# Designing a minibinder against acyl-CoA thioesterase

The target is an acyl-CoA thioesterase from Metabacillus.

Target sequence: MLHESFVRTRYFESDVYGHINNVSFFIYLEQARVDFFADNNLHKNQEEWSFVVASAHCDYINQAYVNQNLVIRTYIDHIGRKSIKLKHQIMDQASEELIAEGEVVLVHFNFKTQLSEPLDEELVKKLSTYLA

Starting binder: SRYKVKAEIIDALSEGYRSPMIKFSIYDKDTGRMMDQIFPLIILKQLPDDDLELIRPDIDFVLKLLQ

The two are predicted to dock like this:
Amino acid sequence: MLHESFVRTRYFESDVYGHINNVSFFIYLEQARVDFFADNNLHKNQEEWSFVVASAHCDYINQAYVNQNLVIRTYIDHIGRKSIKLKHQIMDQASEELIAEGEVVLVHFNFKTQLSEPLDEELVKKLSTYLA
Amino acid sequence: SRYKVKAEIIDALSEGYRSPMIKFSIYDKDTGRMMDQIFPLIILKQLPDDDLELIRPDIDFVLKLLQ
Repeated sequence: MLHESFVRTRYFESDVYGHINNVSFFIYLEQARVDFFADNNLHKNQEEWSFVVASAHCDYINQAYVNQNLVIRTYIDHIGRKSIKLKHQIMDQASEELIAEGEVVLVHFNFKTQLSEPLDEELVKKLSTYLA
Repeated sequence: SRYKVKAEIIDALSEGYRSPMIKFSIYDKDTGRMMDQIFPLIILKQLPDDDLELIRPDIDFVLKLLQ
């Protein structure tokens, strides 16, 4: 199953050459994660635990431009004991041209203990619907 | 060498908090393509060894390119 999030690029996100700057792509990926967790009700007791970023990666394949409509498709590549790996495809919404690819490793982290914790059974069940 | 690698420490706002991060910008001279790899510095120092194994391939990849 693929999750979809939509972004319209803005002038502030462009460089001097009219291309969307690379840091903006990480912001789009962050928004896609927020949308993914919200749509799946994965926000559970955030005062004790959250998913924290341990690694992020982006491959830049084609340029994006101001006022472009992008779709970000998210699936799960791996569900570990304490972690998940998300993969993202950033596409032009109209043409389906691949713009960039992202990967993020998220760790299930307890802020009170300062330790990672195993994913519980309910979380794994929900996340597994997006496993590819 | 095939890859041009630039490393920088950035003060990035990420997911509602400030965290110092290290960003590796990698240019592939053969294809002309760019990629970025980012690690949070503070969280890496606090992760136990078994959690570090989750990202070790990403770390090893960057370290190999810096040689």

All structures and outcomes here are computed predictions, not measurements.

## 1. S14D, D36T and D58R

Binder Ser14 grazes target Glu30, and binder Asp58 hydrogen-bonds to target Ser55. On the binder's third strand, Asp36 contacts target Phe26, Cys58 and Tyr60. Is the binder improved by S14D, D36T and D58R?

Result: It appears so; predicted binding improves greatly, and this design becomes the parent sequence. Thr36 keeps the old contacts, Asp14 forms a salt bridge with target Arg33, and Arg58 hydrogen-bonds to target His57 and pairs with Glu103. Complementary charges probably help, though no mutation can be credited alone.

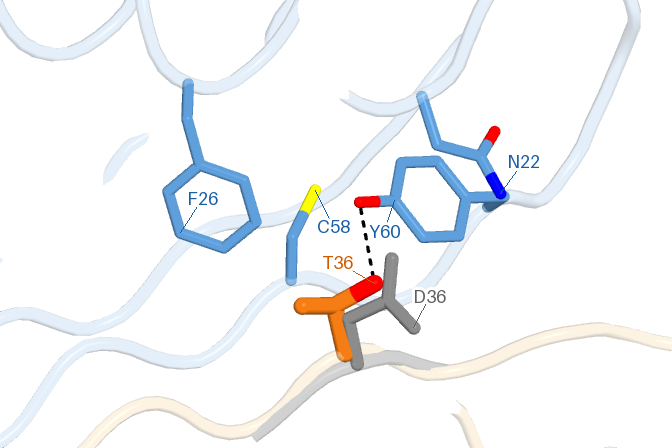
D36T, with the old side chain gray, the new one orange, and target Asn22, Phe26, Cys58 and Tyr60 blue. Only one of the repeated predictions is pictured each time, with dashes for its possible hydrogen bonds; only those that persist from model to model count as bonds in the text.

## 2. I38L, P40M and R58Q

Binder Ile38 contacts target Phe26 and Ala56, Pro40 rests on target Val53 and Ala54, and Arg58 engages target His57 and Glu103. What do I38L, P40M and R58Q do to binding?

Result: They severely impair predicted binding. No reliable pose emerges to explain why, although neutral glutamine cannot replace arginine's salt bridge.

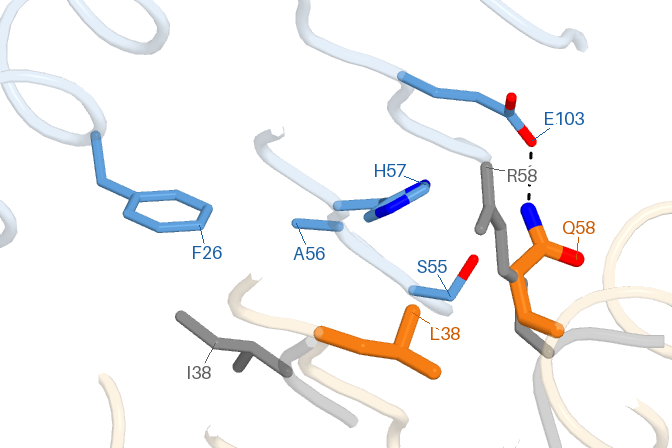
R58Q and I38L with target Phe26, Ala56, His57 and Glu103.

## 3. I43K, L54A and R58Y

In the binder's helices, Ile43 lies against target Val52 and Phe109, Leu54 against target His78 and Val105, and Arg58 against target His57 and Glu103. What happens with I43K, L54A and R58Y?

Result: Predicted binding deteriorates sharply, and the binder cannot be placed with confidence. A charge on a hydrophobic patch, reduced packing or the lost salt bridge could each contribute.

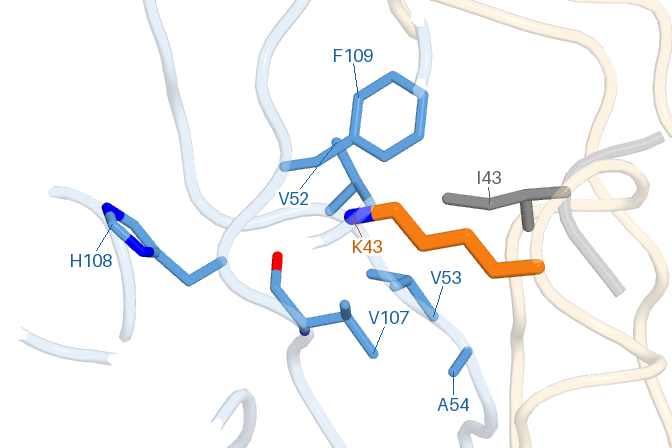
I43K, laid onto the parent's pose, with target Val52, Val107 and Phe109.

## 4. Q37Y

On the binder's third strand, Gln37 hydrogen-bonds to target Ser55, His57 and the Ala56 backbone. Should you expect Q37Y to boost binding?

Result: No, expect a large decline. Tyr37 engages only His57, and binder Arg58 loses its hold on that histidine. Glutamine's slim amide both donates and accepts hydrogen bonds, probably in a geometry that a bulky ring cannot copy.

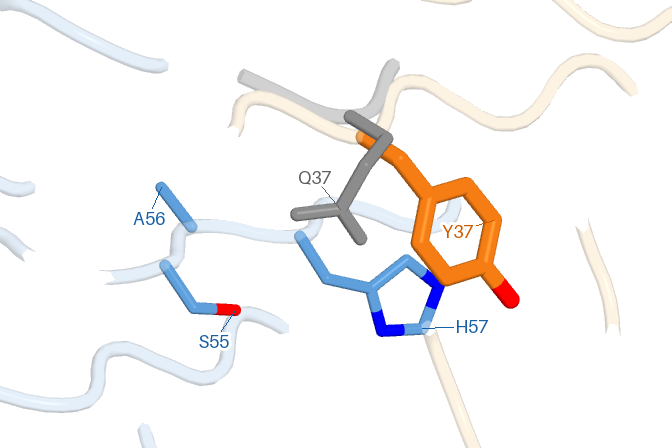
Q37Y with target Ser55, Ala56 and His57.

## 5. D14Q, Q46L and P48R

Binder Asp14 pairs with target Arg33 but sits near the like-charged Glu30. Binder Gln46 grazes target Phe109 and Gln114, and binder Pro48 meets target Lys82. Is the binder improved by D14Q, Q46L and P48R?

Result: It appears not; predicted binding is about the same, and the parent sequence stays. Gln14 has no steady contact, while Leu46 reaches target Phe109 and Arg48 target Leu115. Gains and losses may cancel.

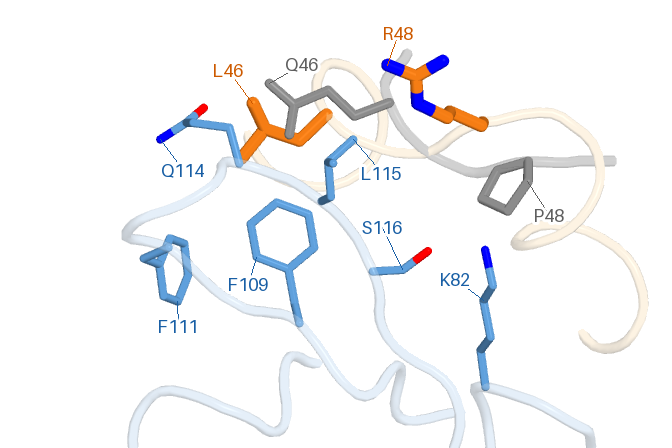
Q46L and P48R with target Lys82, Phe109, Gln114 and Leu115.

## 6. L13V, Q37H and D51E

Binder Leu13 brushes target Glu30, Gln37 bonds to target Ser55, Ala56 and His57, and Asp51 lightly touches target Lys82, Ser83 and Ser116. What do L13V, Q37H and D51E do to binding?

Result: They greatly impair modelled binding. Glu51 gains hydrogen bonds to the target backbone from Arg81 to Ser83, but Val13 has no steady contact and His37 holds only target His57. Losing the glutamine's network probably outweighs the new bonds.

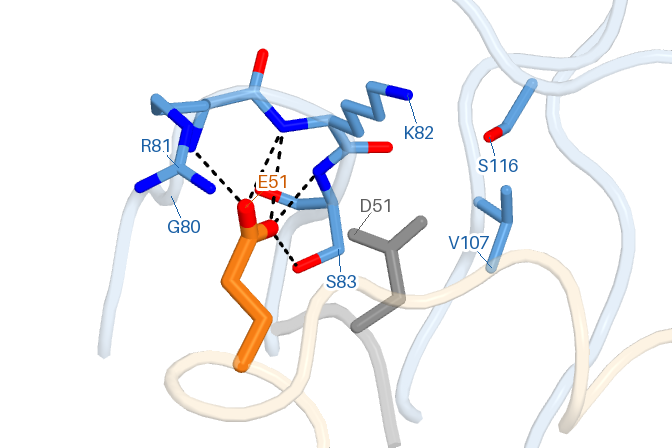
D51E with target Gly80, Arg81, Lys82 and Ser83.

## 7. T36Y

Binder Thr36 sits against target Phe26, pairs with the Cys58 backbone and hydrogen-bonds to Tyr60. What happens when the binder carries T36Y?

Result: Binding is predicted to deteriorate. Tyr36 keeps the backbone pairing and touches more of the target, including Ala56 and His57, but loses the bond to Tyr60. Aspartate and threonine both make that bond, suggesting that a small polar residue fits better.

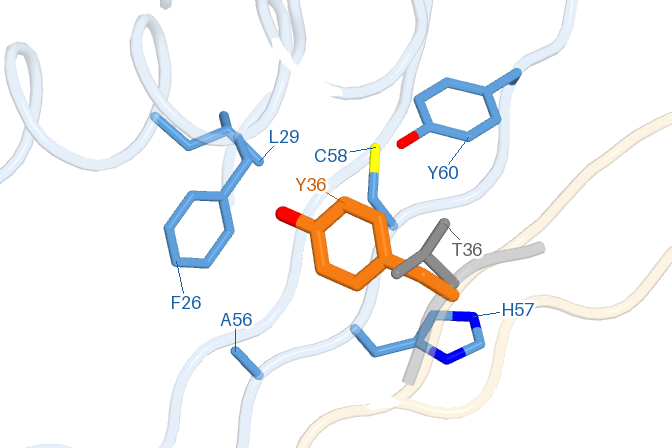
T36Y with target Phe26, His57, Cys58 and Tyr60.

## 8. E15T, M34L and Q37L

Binder Glu15 hydrogen-bonds to target His43, Met34 pairs with the target Tyr60 backbone, and Gln37 bonds to target Ser55, Ala56 and His57. Should you expect E15T, M34L and Q37L to boost binding?

Result: No, expect a steep decline. Leu34 preserves its contacts, but Thr15 has no steady partner and Leu37 merely leans on target His57. Leucine's side chain cannot hydrogen-bond, making position 37 the likeliest cause.

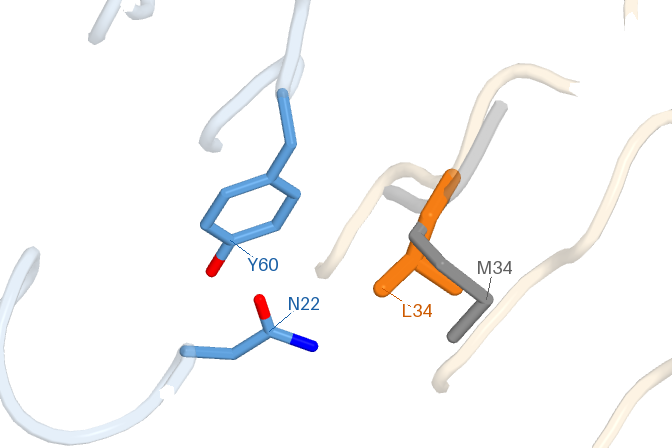
M34L with target Asn22 and Tyr60.

## 9. D14L, Q37V and D50E

Binder Asp14 and Asp50 form salt bridges with target Arg33 and Arg81, respectively, while Gln37 holds its network around target Ser55. Is the binder improved by D14L, Q37V and D50E?

Result: It appears not; predicted binding worsens. Glu50 keeps its bridge, Leu14 retains only packing against target Val53, and Val37 touches target His57 without hydrogen bonds. The missing glutamine is again a plausible cause.

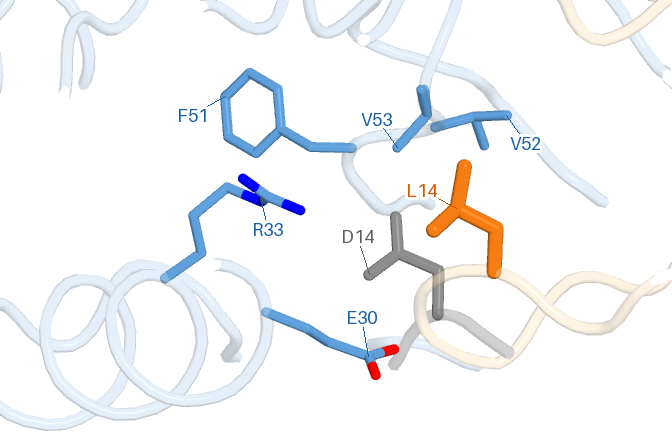
D14L with target Glu30, Arg33 and Val53.

## 10. L44M, Q46H and D50A

In the binder's helices, Leu44 grazes target Ala54, Gln46 brushes target Phe109 and Gln114, and Asp50 pairs with target Arg81. What do L44M, Q46H and D50A do to binding?

Result: They severely impair computed binding, leaving no trustworthy pose. Alanine cannot form the salt bridge, but the cause remains unresolved.

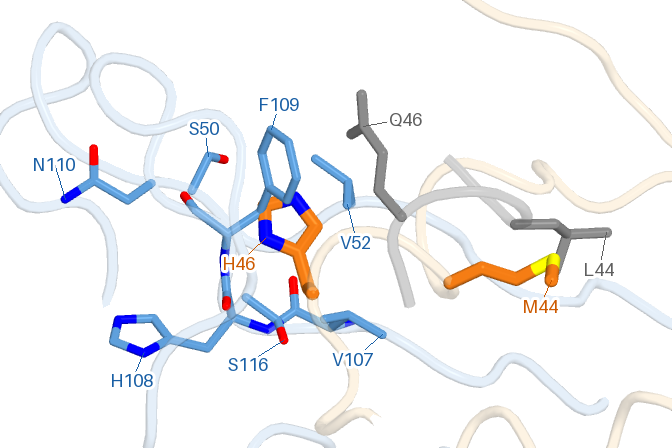
Q46H and L44M, laid onto the parent's pose, with target Val52, Phe109 and Ser116.

## 11. E15K, Y17W and I38R

Binder Glu15 bonds to target His43, Tyr17 covers target Val52, Phe109 and Phe111, and Ile38 contacts target Phe26 and Ala56. What happens with E15K, Y17W and I38R?

Result: Predicted binding stays about level, so the parent sequence is kept. Lys15 bonds to the target's Gln46, and Trp17 meets target Phe111 and Gln114. Arg38 preserves isoleucine's packing and backbone bond, perhaps because its long hydrocarbon stem can stand in for a nonpolar side chain.

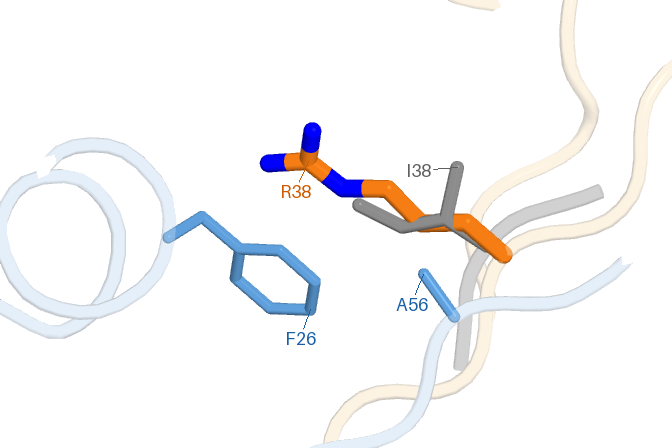
I38R with target Phe26 and Ala56.

## 12. K23F

Lys23, on the binder's second strand, scarcely reaches target Val23. Should you expect K23F to boost binding?

Result: No, expect essentially no change, and the mutation is dropped. Phe23 finds no steady contact, probably because it lies at the edge of the interface.

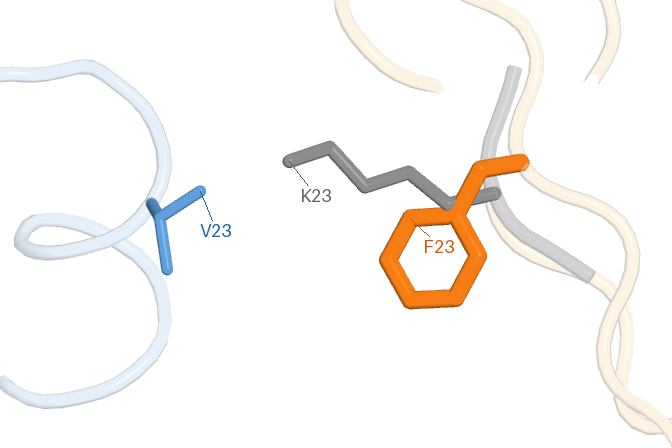
K23F with target Val23.

## 13. P40N

Pro40, on the binder's third strand, rests on target Val53 and Ala54. Is the binder improved by P40N?

Result: It appears so; predicted binding improves, and this design becomes the parent sequence. Asn40 makes a backbone-to-backbone hydrogen bond with target Ala54, and binder Asp51 gains a bond to the target Ser83 backbone. Extended strand pairing probably helps. Proline lacks the backbone NH that strands donate, although supplying one need not guarantee the bond.

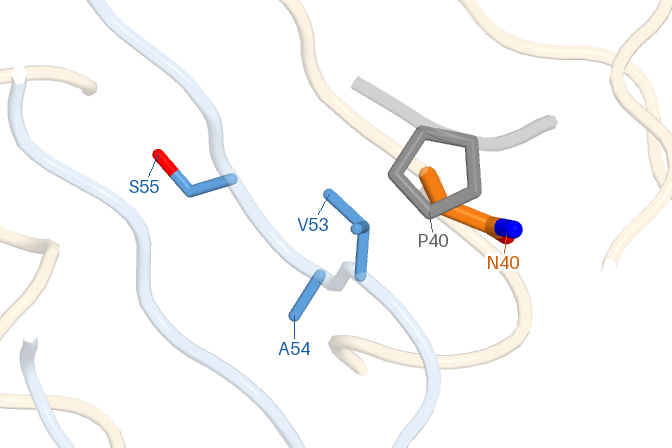
P40N with target Val53, Ala54 and Ser55.

## 14. E15R, N40A and Q46Y

In this parent sequence, Glu15 grazes target Phe111, Asn40 pairs with target Ala54, and Gln46 bonds to the target backbone at Gln114 and Ser116. What do E15R, N40A and Q46Y do to binding?

Result: They greatly impair predicted binding, and the pose shifts. Arg15 reaches the target's Gln46 and Phe111, but Ala40 loses the backbone pairing and Tyr46 trades hydrogen bonds for contact with target Phe109. Either loss could unsettle the binder.

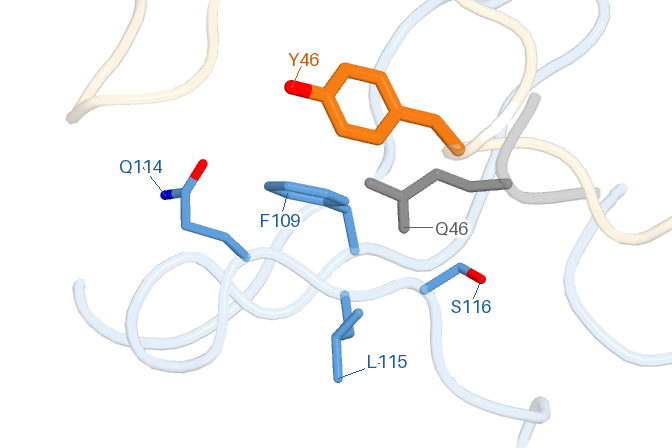
Q46Y with target Phe109, Gln114, Leu115 and Ser116.

## 15. E15M, I38L and I55V

The binder's loop residue Glu15 brushes target Phe111, Ile38 contacts target Phe26 and Ala56, and Ile55 rests on target Ser55 and Val105. What happens with E15M, I38L and I55V?

Result: Binding is predicted to improve, and all three mutations enter the parent sequence. Met15 lies along a target helix at Glu30, Val34 and Phe37, Leu38 adds packing against target Ala56, and Val55 keeps its partners. Covering the helix's hydrophobic surface may explain the gain, though E15M is not tested alone.

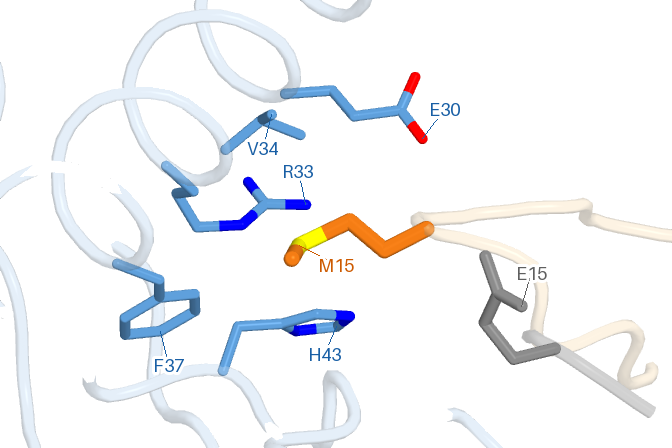
E15M, with the old binder laid onto the new pose, beside target Glu30, Val34 and Phe37.

## 16. L44Y, Q46R and D51T

Binder Leu44 touches target Ala54, Gln46 bonds to target Gln114 and Ser116, and Asp51 bonds to the target backbone from Arg81 to Ser83. Should you expect L44Y, Q46R and D51T to boost binding?

Result: No, expect a large decline. Without a reliable pose, crowding by tyrosine and disruption of the polar anchors are only possible explanations.

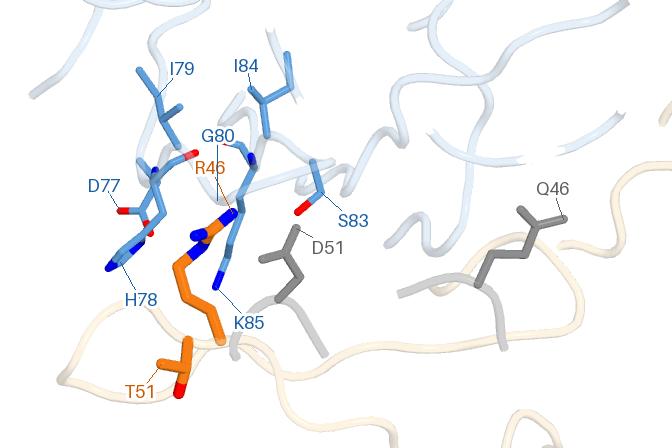
D51T and Q46R, laid onto the parent's pose, with target His78, Gly80, Ser83 and Lys85.

## 17. M15W, M35L and N40S

Binder Met15 covers target Glu30, Val34 and Phe37, Met35 lies on target His57 and Asp59, and Asn40 pairs with target Ala54. Is the binder improved by M15W, M35L and N40S?

Result: It appears not; predicted binding worsens greatly. Trp15 has no steady contact, Leu35 trades its packing for a backbone bond to target Tyr60, and Ser40 loses its pairing. Tryptophan may be too bulky, and asparagine may support the strand better than serine or alanine, but these effects cannot be separated.

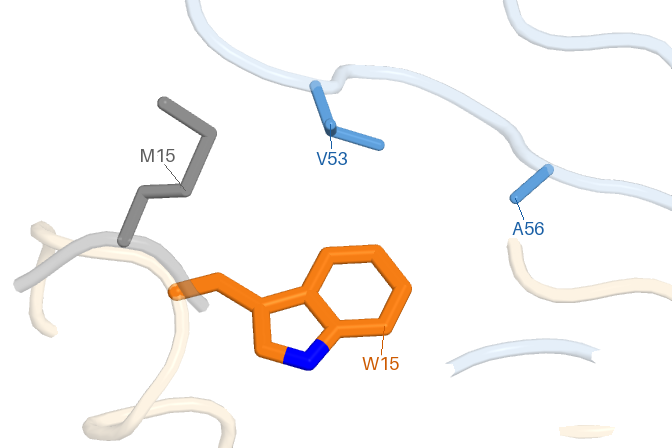
M15W, with the old binder laid onto the new pose, beside target Val53 and Ala56.

## What this target wants from a binder

Design 15 is the best overall and is predicted to bind far better than the start. It carries S14D, E15M, D36T, I38L, P40N, I55V and D58R.

Final binder: SRYKVKAEIIDALDMGYRSPMIKFSIYDKDTGRMMTQLFNLIILKQLPDDDLELVRPRIDFVLKLLQ

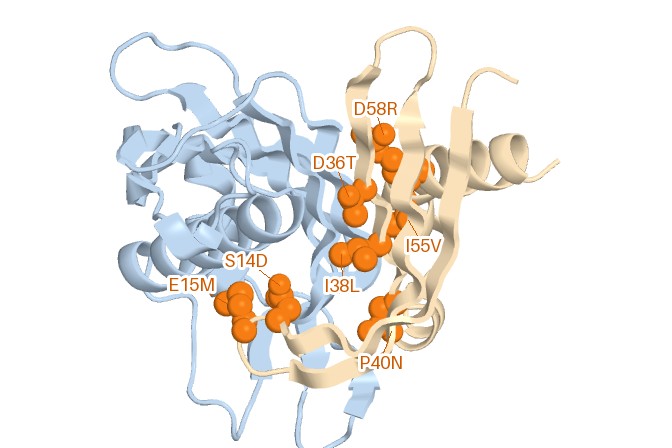
The final complex, with the target pale blue, the binder pale orange and side chains that differ from the start as orange spheres.

The predictions favor a binder strand whose positions 34, 36, 38 and 40 pair with the target backbone at Tyr60, Cys58, Ala56 and Ala54. Along it, they prefer a small polar residue at 36, a side chain at 38 that can lie against target Phe26, and asparagine at 40. Binder Gln37 is the clearest residue to keep: every design replacing it fares worse, though only tyrosine is tested alone.

Around that strand, the favored binder matches nonpolar surfaces, with Met15 on target Val34 and Phe37, Tyr17 and Ile43 on target Val52 and Phe109, and Val55 on target Val105. Binder Gln46 and Asp51 hydrogen-bond to the target backbone, while Arg58 and the more dispensable Asp14 pair with target Glu103 and Arg33, respectively. These preferences are less certain because they come from combined mutations.

The predictions argue against aromatic rings at binder positions 36 and 37, and against trading well-placed hydrogen bonds for extra bulk.